Swaps in an antibody Fv against a Burkholderiaceae transcriptional regulator

The target, a Burkholderiaceae transcriptional regulator or possibly one domain of it: MNRTIRYKGYEVAPAAARLPNGLFAANLTIEKASGGPSSHAVSFDAIDFFFEEEHALAYASRWGRLWVDTHA

The starting antibody Fv: VH: EVQLVQSGAEVKKPGESLKISCKGSGYNFTRRFLGWVRQMPGKGLEWMGDIQPRRSLAYYSEKFKVQVTISADKSISTAYLQWSSLKASDTAMYYCARPGDPSAIALAYWGQGTLVTVSS VL: DIVMTQTPLSLSVTPGQPASISCRSSQSLLDIYGFTHLHWYLQKPGQSPQLLIYEASNRFEGVPDRFSGSGSGTDFTLKISRVEAEDVGVYYCMQDVDDEGTFGQGTKVEIK

Folding the sequences together gives this model.
């Protein structure tokens, strides 16, 4: 379940990747919502691991909002 | 086993600086947020902010945003809470705490607390 | 800002009797992923807080089954089916739906 959110002019796209051991990896892509030619996406893979897909999505979403607040 | 071990009690005067620490063990320090909670004498709990040590992503409650600095040194699995100039109103117990493995958000592991006393 | 209100603020309970603590938030604590960001903690005298219930109704590991959490949206309840002497302390609800933690004021539970 992938739910991109719009946060302070950015597209915050959390993702959960199912692993062979049954855990979910929290992944994230962040991109400016009004992406011009100089727009770049920042990706974070395997931020942390969770038993439930929805926990991975929630964690990645929070990570992305914090990144925007501290780097944008 | 997950452990959070905090630095010892401090007695300071107003205007002095202070840096207290929280060392995490028994887990990958860089894979969990680590937060700070204040408890003033006889009062309830107040969340101050947290840090994700992998990228040093720190978030502050609005109340504490200019009051303290939250940092981490991931090479020694240690987070810090720091004041540049203490006030008497900073007298409190300070806890570090970390989310649990079954929940991404609930603070499941707590340090023993660091008592900070600021008096003239 | 989300306001967290606990009732009662103080509770005296006869050993072996049930206890119930209410927590109300000024806004829904349900996130877009379906998780309720409401947690319950106990701080026993002289100790650090300990997690009891996470995400409204899930007991943390090692927590006795006499503790249960319920509720949704803005209204939540912690119940202790049979209060024991070791259950004395201050109980806090806490929310973190908005990337800030907010604790309730605390409910002091005593044995009478």

The site was largely helical, running from target E54 to H71 and mixing charged residues with aromatic and aliphatic ones. Strand and loop residues, including R3, P14, F44 and A46 to F51, completed it. Numbering is sequential along each chain and follows no antibody convention.

Every structure and binding effect described here was computed rather than measured. Each variant was compared with the parent sequence, meaning the best design up to that point.

1. The predicted verdict on heavy-chain Y59F was weaker binding. This CDR-H2 swap removed a hydroxyl and kept the ring. Neither the starting design nor the variant could be placed reliably on the target, so no particular contact could be blamed.

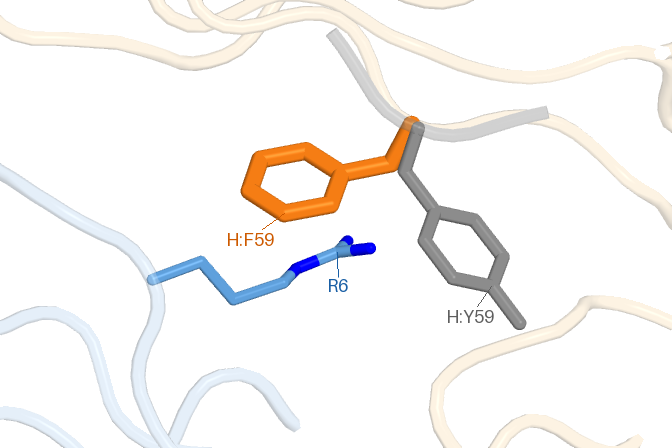
Heavy-chain Y59F near target R6, with the parent laid onto the variant's pose, the old side chain in gray, the new in orange and the target in blue. These views use one predicted model apiece and draw its polar contacts as dashes; the description keeps to bonds found in a majority of the models.

2. When heavy-chain D50M and light-chain F35W entered the parent sequence together, predicted binding declined. One removed a charge from CDR-H2, and the other enlarged an aromatic side chain in CDR-L1. The pose remained uncertain, and their effects could not be separated.

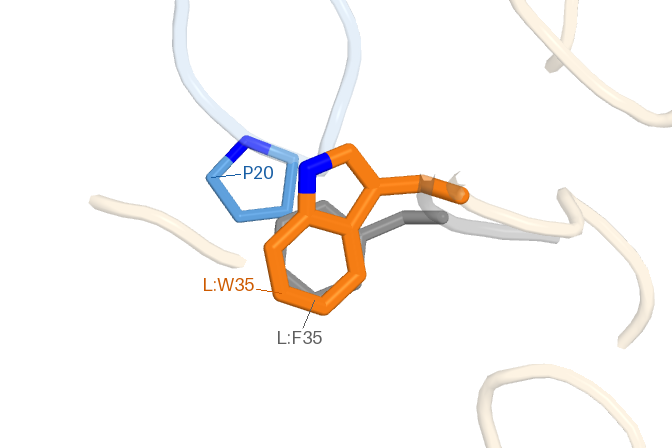
Light-chain F35W near target P20, with the parent laid onto the variant's pose.

3. Light-chain E55R lowered the computed affinity. It reversed a charge in CDR-L2, but without a trustworthy pose, an electrostatic explanation was only a guess.

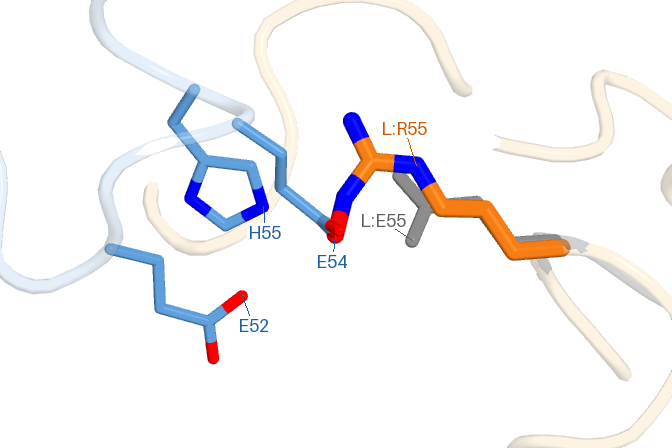
Light-chain E55R with target E52, E54 and H55, the parent overlaid on the variant's pose.

4. In modelled binding, the heavy-chain R31N/R55Y variant was impaired. CDR-H1 and CDR-H2 each lost a positive charge, and the unsettled complex gave no indication of which swap mattered.

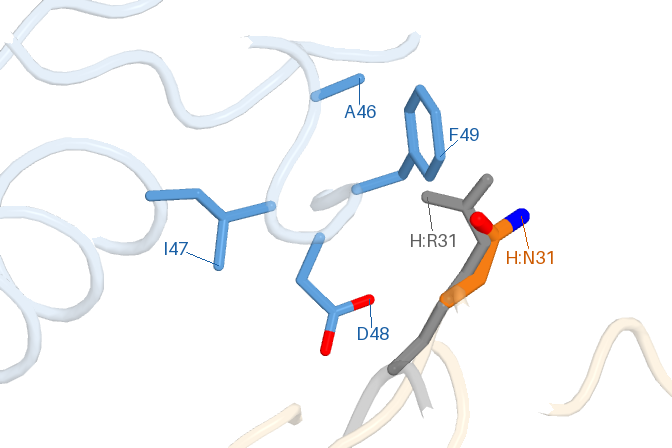
Heavy-chain R31N with target A46, I47, D48 and F49.

5. The light-chain Y33F variant was dropped, as it was predicted to bind worse. Phenylalanine lacks tyrosine's hydrogen-bonding hydroxyl, although no partner for this CDR-L1 residue could be assigned with confidence.

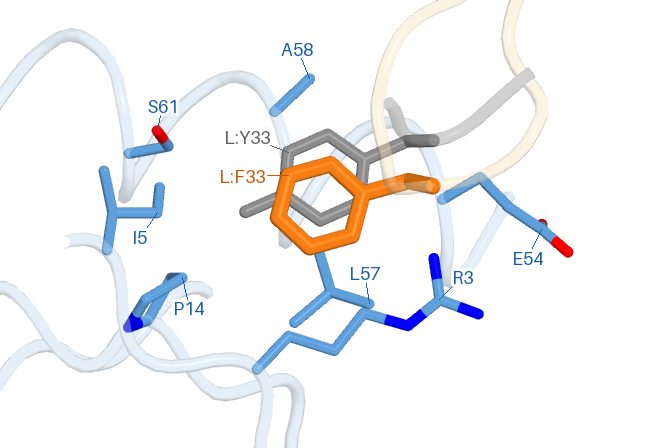
Light-chain Y33F with target R3, P14, L57, A58 and S61.

6. For light-chain Y33D, the computed verdict was also worse binding. A short acid replaced the same ring, again without a dependable pose. Together, the two swaps suggested that neither a bare ring nor a small polar group could stand in for tyrosine.

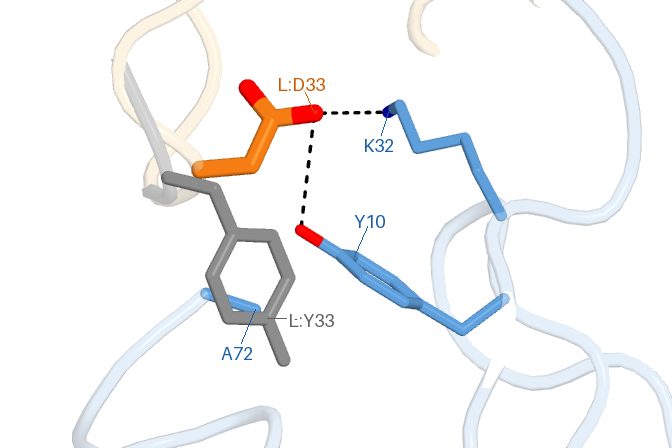
Light-chain Y33D with target Y10, K32 and A72, the parent superimposed on the variant's pose.

7. When light-chain D99E was introduced, expected binding fell. The swap kept the negative charge in CDR-L3 but carried it one methylene farther out. The complex was too uncertain to show why that hurt.

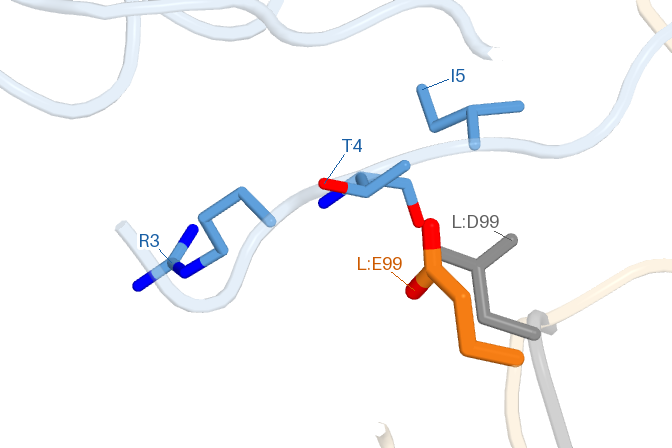
Light-chain D99E with target R3, T4 and I5, the parent overlaid on the variant's pose.

8. Heavy-chain A104V with light-chain I32Y reduced the predicted affinity. Both added bulk, in CDR-H3 and CDR-L1 respectively, but there were no reliable contacts to implicate either. The starting design remained the parent sequence.

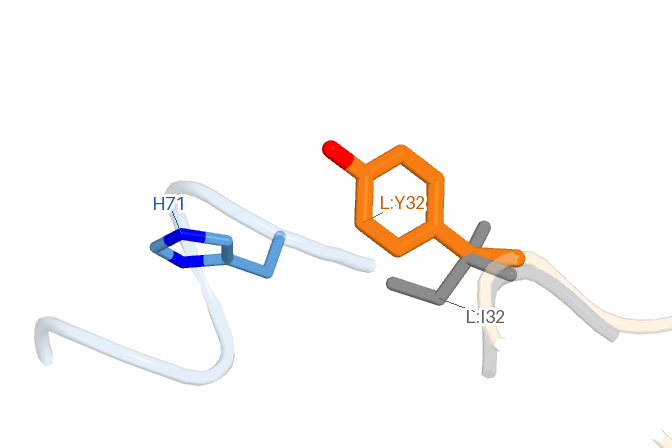
Light-chain I32Y near target H71, with the parent laid onto the variant's pose.

9. In predicted binding, the light-chain F35I variant was greatly improved, and it became the parent sequence. The Fv now took a well-defined position, with this CDR-L1 isoleucine resting against target E54 and H55. A compact, branched side chain probably fitted against the helix where a broad ring could not. The tryptophan in variant 2 was consistent with that reading, though it had come with another swap.

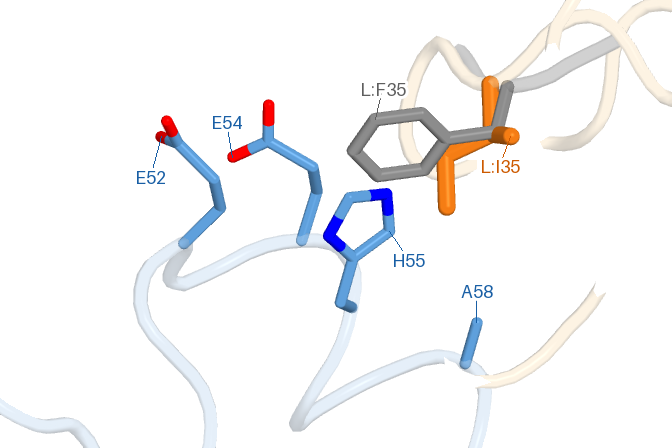
Light-chain F35I with target E52, E54, H55 and A58.

10. The heavy-chain R31N variant was set aside for weaker computed binding. In CDR-H1, arginine had lain against target D48 and F49 and formed a salt bridge with D48. Asparagine still touched D48 and preserved a backbone hydrogen bond to target Y59, but lost the salt bridge and the F49 contact. Both reach and charge therefore seemed useful here.

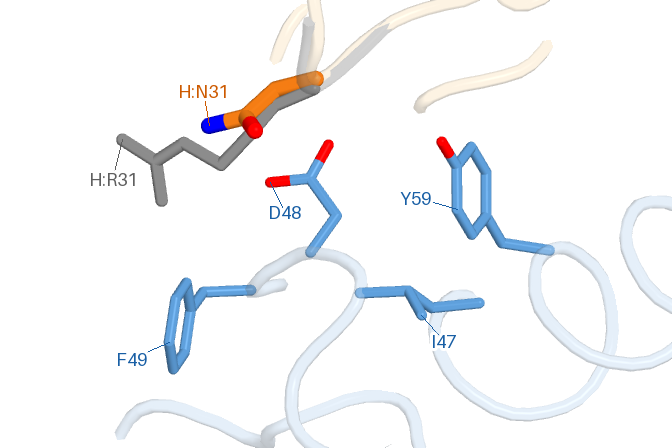
Heavy-chain R31N with target I47, D48, F49 and Y59.

11. The modelled verdict on light-chain D99T was far weaker binding. The CDR-L3 aspartate had packed against target R62 and formed salt bridges with R62 and R65. With neutral threonine, the Fv no longer had a credible pose, suggesting that this charge pairing anchored it. The earlier loss with glutamate, on a different parent, hinted that length mattered too.

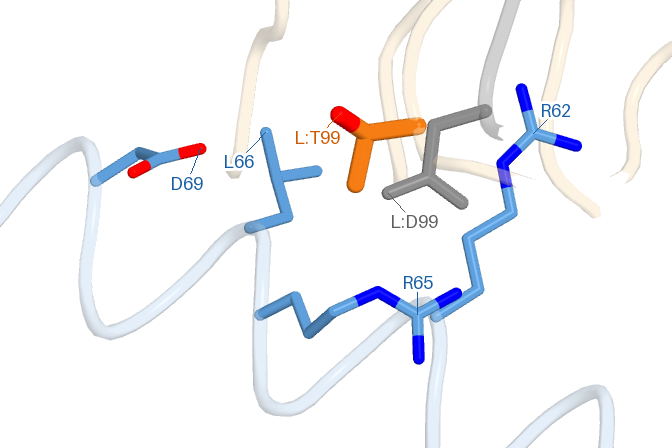
Light-chain D99T with target R62, R65, L66 and D69.

12. When heavy-chain A104P was introduced, predicted binding held steady. Alanine at this CDR-H3 position had touched target F50, while proline reached both F50 and H55. Proline adds nonpolar surface and restricts the backbone, but the wider contact brought no clear benefit, and the parent sequence stayed as it was.

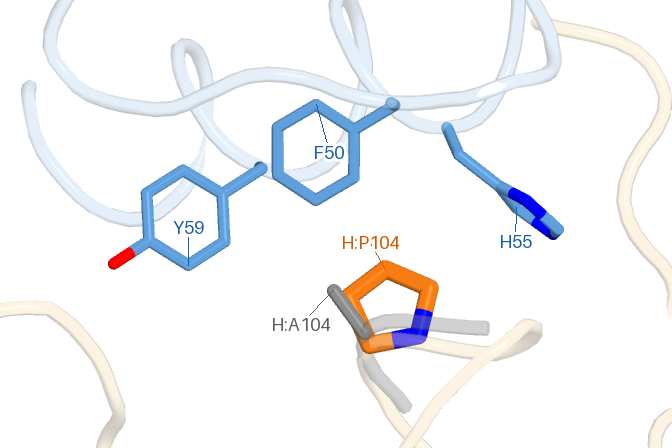
Heavy-chain A104P with target F50, H55 and Y59.

13. Heavy-chain P102R left the computed affinity about the same and was not retained. The CDR-H3 proline had made a backbone hydrogen bond to target H55, whereas arginine leaned on target F51. One interaction may simply have paid for the other.

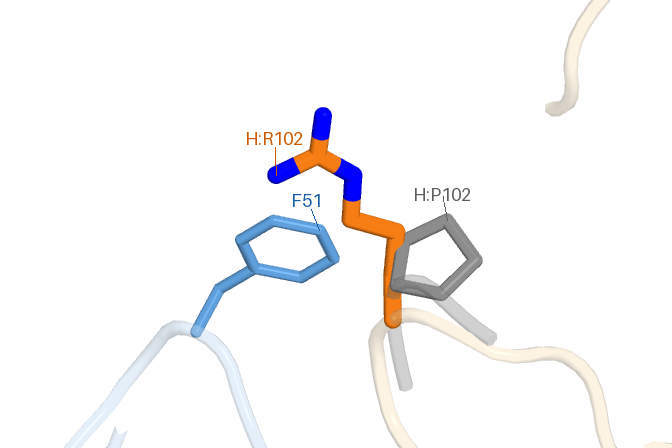
Heavy-chain P102R with target F51.

14. In expected binding, the heavy-chain A58I/A104P variant was improved, and both swaps entered the parent sequence. In CDR-H2, alanine had only grazed target L66, and isoleucine brushed L66 and T70. Proline again added target H55 to the F50 contact. Since A104P alone had been neutral, the gain appeared to need A58I, either by itself or in cooperation with proline. Such faint contacts did not fully explain it.

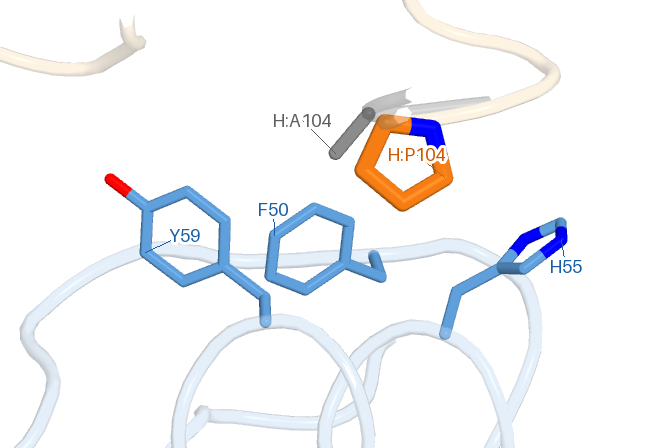
Heavy-chain A104P in the paired variant, with target F50, H55 and Y59.

15. The light-chain Y33R variant was discarded, with a large loss in predicted binding. The CDR-L1 tyrosine had nestled among target R3, L57, A58 and S61 and hydrogen-bonded to the R3 backbone. With arginine, no reliable pose remained. A flexible, positive side chain was probably ill suited to a partly nonpolar patch beside another arginine. All three replacements tried here pointed to a need for both ring and hydroxyl.

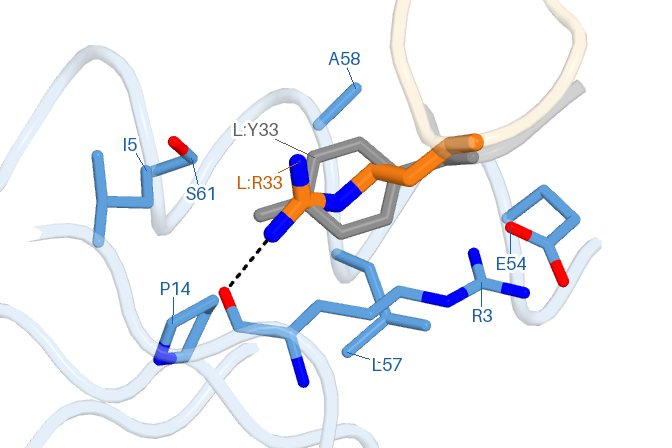
Light-chain Y33R with target R3, P14, L57, A58 and S61.

16. The predicted verdict on heavy-chain I105F was stronger binding, and the swap was kept. The CDR-H3 isoleucine had made no consistent contact, but phenylalanine reached target A58, whose small side chain plausibly left room for a ring. Heavy-chain P104 also gained contact with target Y59, and light-chain D99 gained a backbone hydrogen bond to target R62. Some of the benefit may thus have come from the surrounding interface settling more closely.

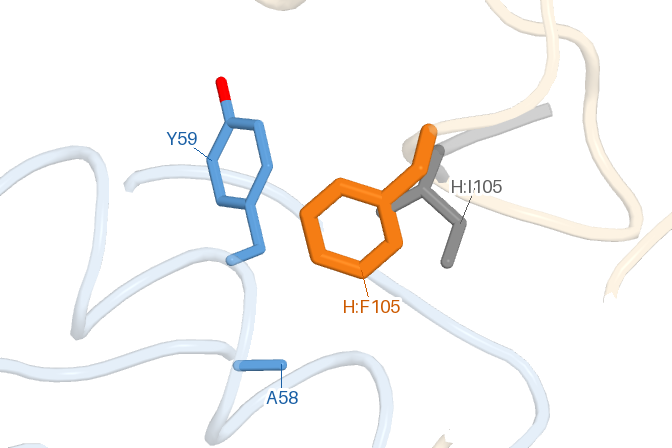
Heavy-chain I105F with target A58 and Y59.

The best design overall combined light-chain F35I with heavy-chain A58I/A104P/I105F. It had a confidently modelled interface and was predicted to bind far better than the start.

Its sequence: VH: EVQLVQSGAEVKKPGESLKISCKGSGYNFTRRFLGWVRQMPGKGLEWMGDIQPRRSLIYYSEKFKVQVTISADKSISTAYLQWSSLKASDTAMYYCARPGDPSPFALAYWGQGTLVTVSS VL: DIVMTQTPLSLSVTPGQPASISCRSSQSLLDIYGITHLHWYLQKPGQSPQLLIYEASNRFEGVPDRFSGSGSGTDFTLKISRVEAEDVGVYYCMQDVDDEGTFGQGTKVEIK

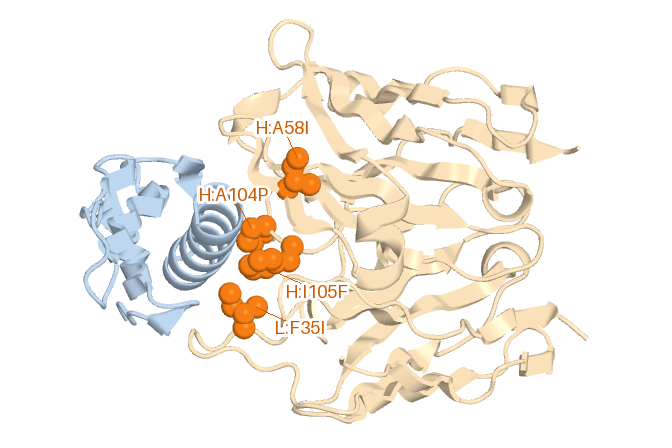
The whole final complex, with the target in pale blue, the Fv in pale orange and the side chains that differ from the start as orange spheres.

In the light chain, the predictions favored a compact aliphatic residue at 35 against target E54 and H55, tyrosine at 33 between target R3 and the helix, and aspartate at 99 facing target R62 and R65. These positions produced the largest effects. Light-chain E55 also hydrogen-bonded to target H55 in the final model.

In the heavy chain, they favored a long, positive side chain at 31 beside target D48 and F49, an aromatic ring at 105 over target A58, and isoleucine at 58 together with proline at 104. In the final model, heavy-chain R32 supplied the salt bridge to target D48, and heavy-chain D50 paired with target R62. Heavy-chain F33, Q52, R55, L57 and Y59 covered the largely nonpolar surface around target Y59, W63 and L66, although most of these positions were never varied alone.

The predictions argued against an aromatic ring at light-chain 35, replacing the tyrosine at light-chain 33 or heavy-chain 59, neutralizing or lengthening light-chain D99, and reversing the charge of light-chain E55.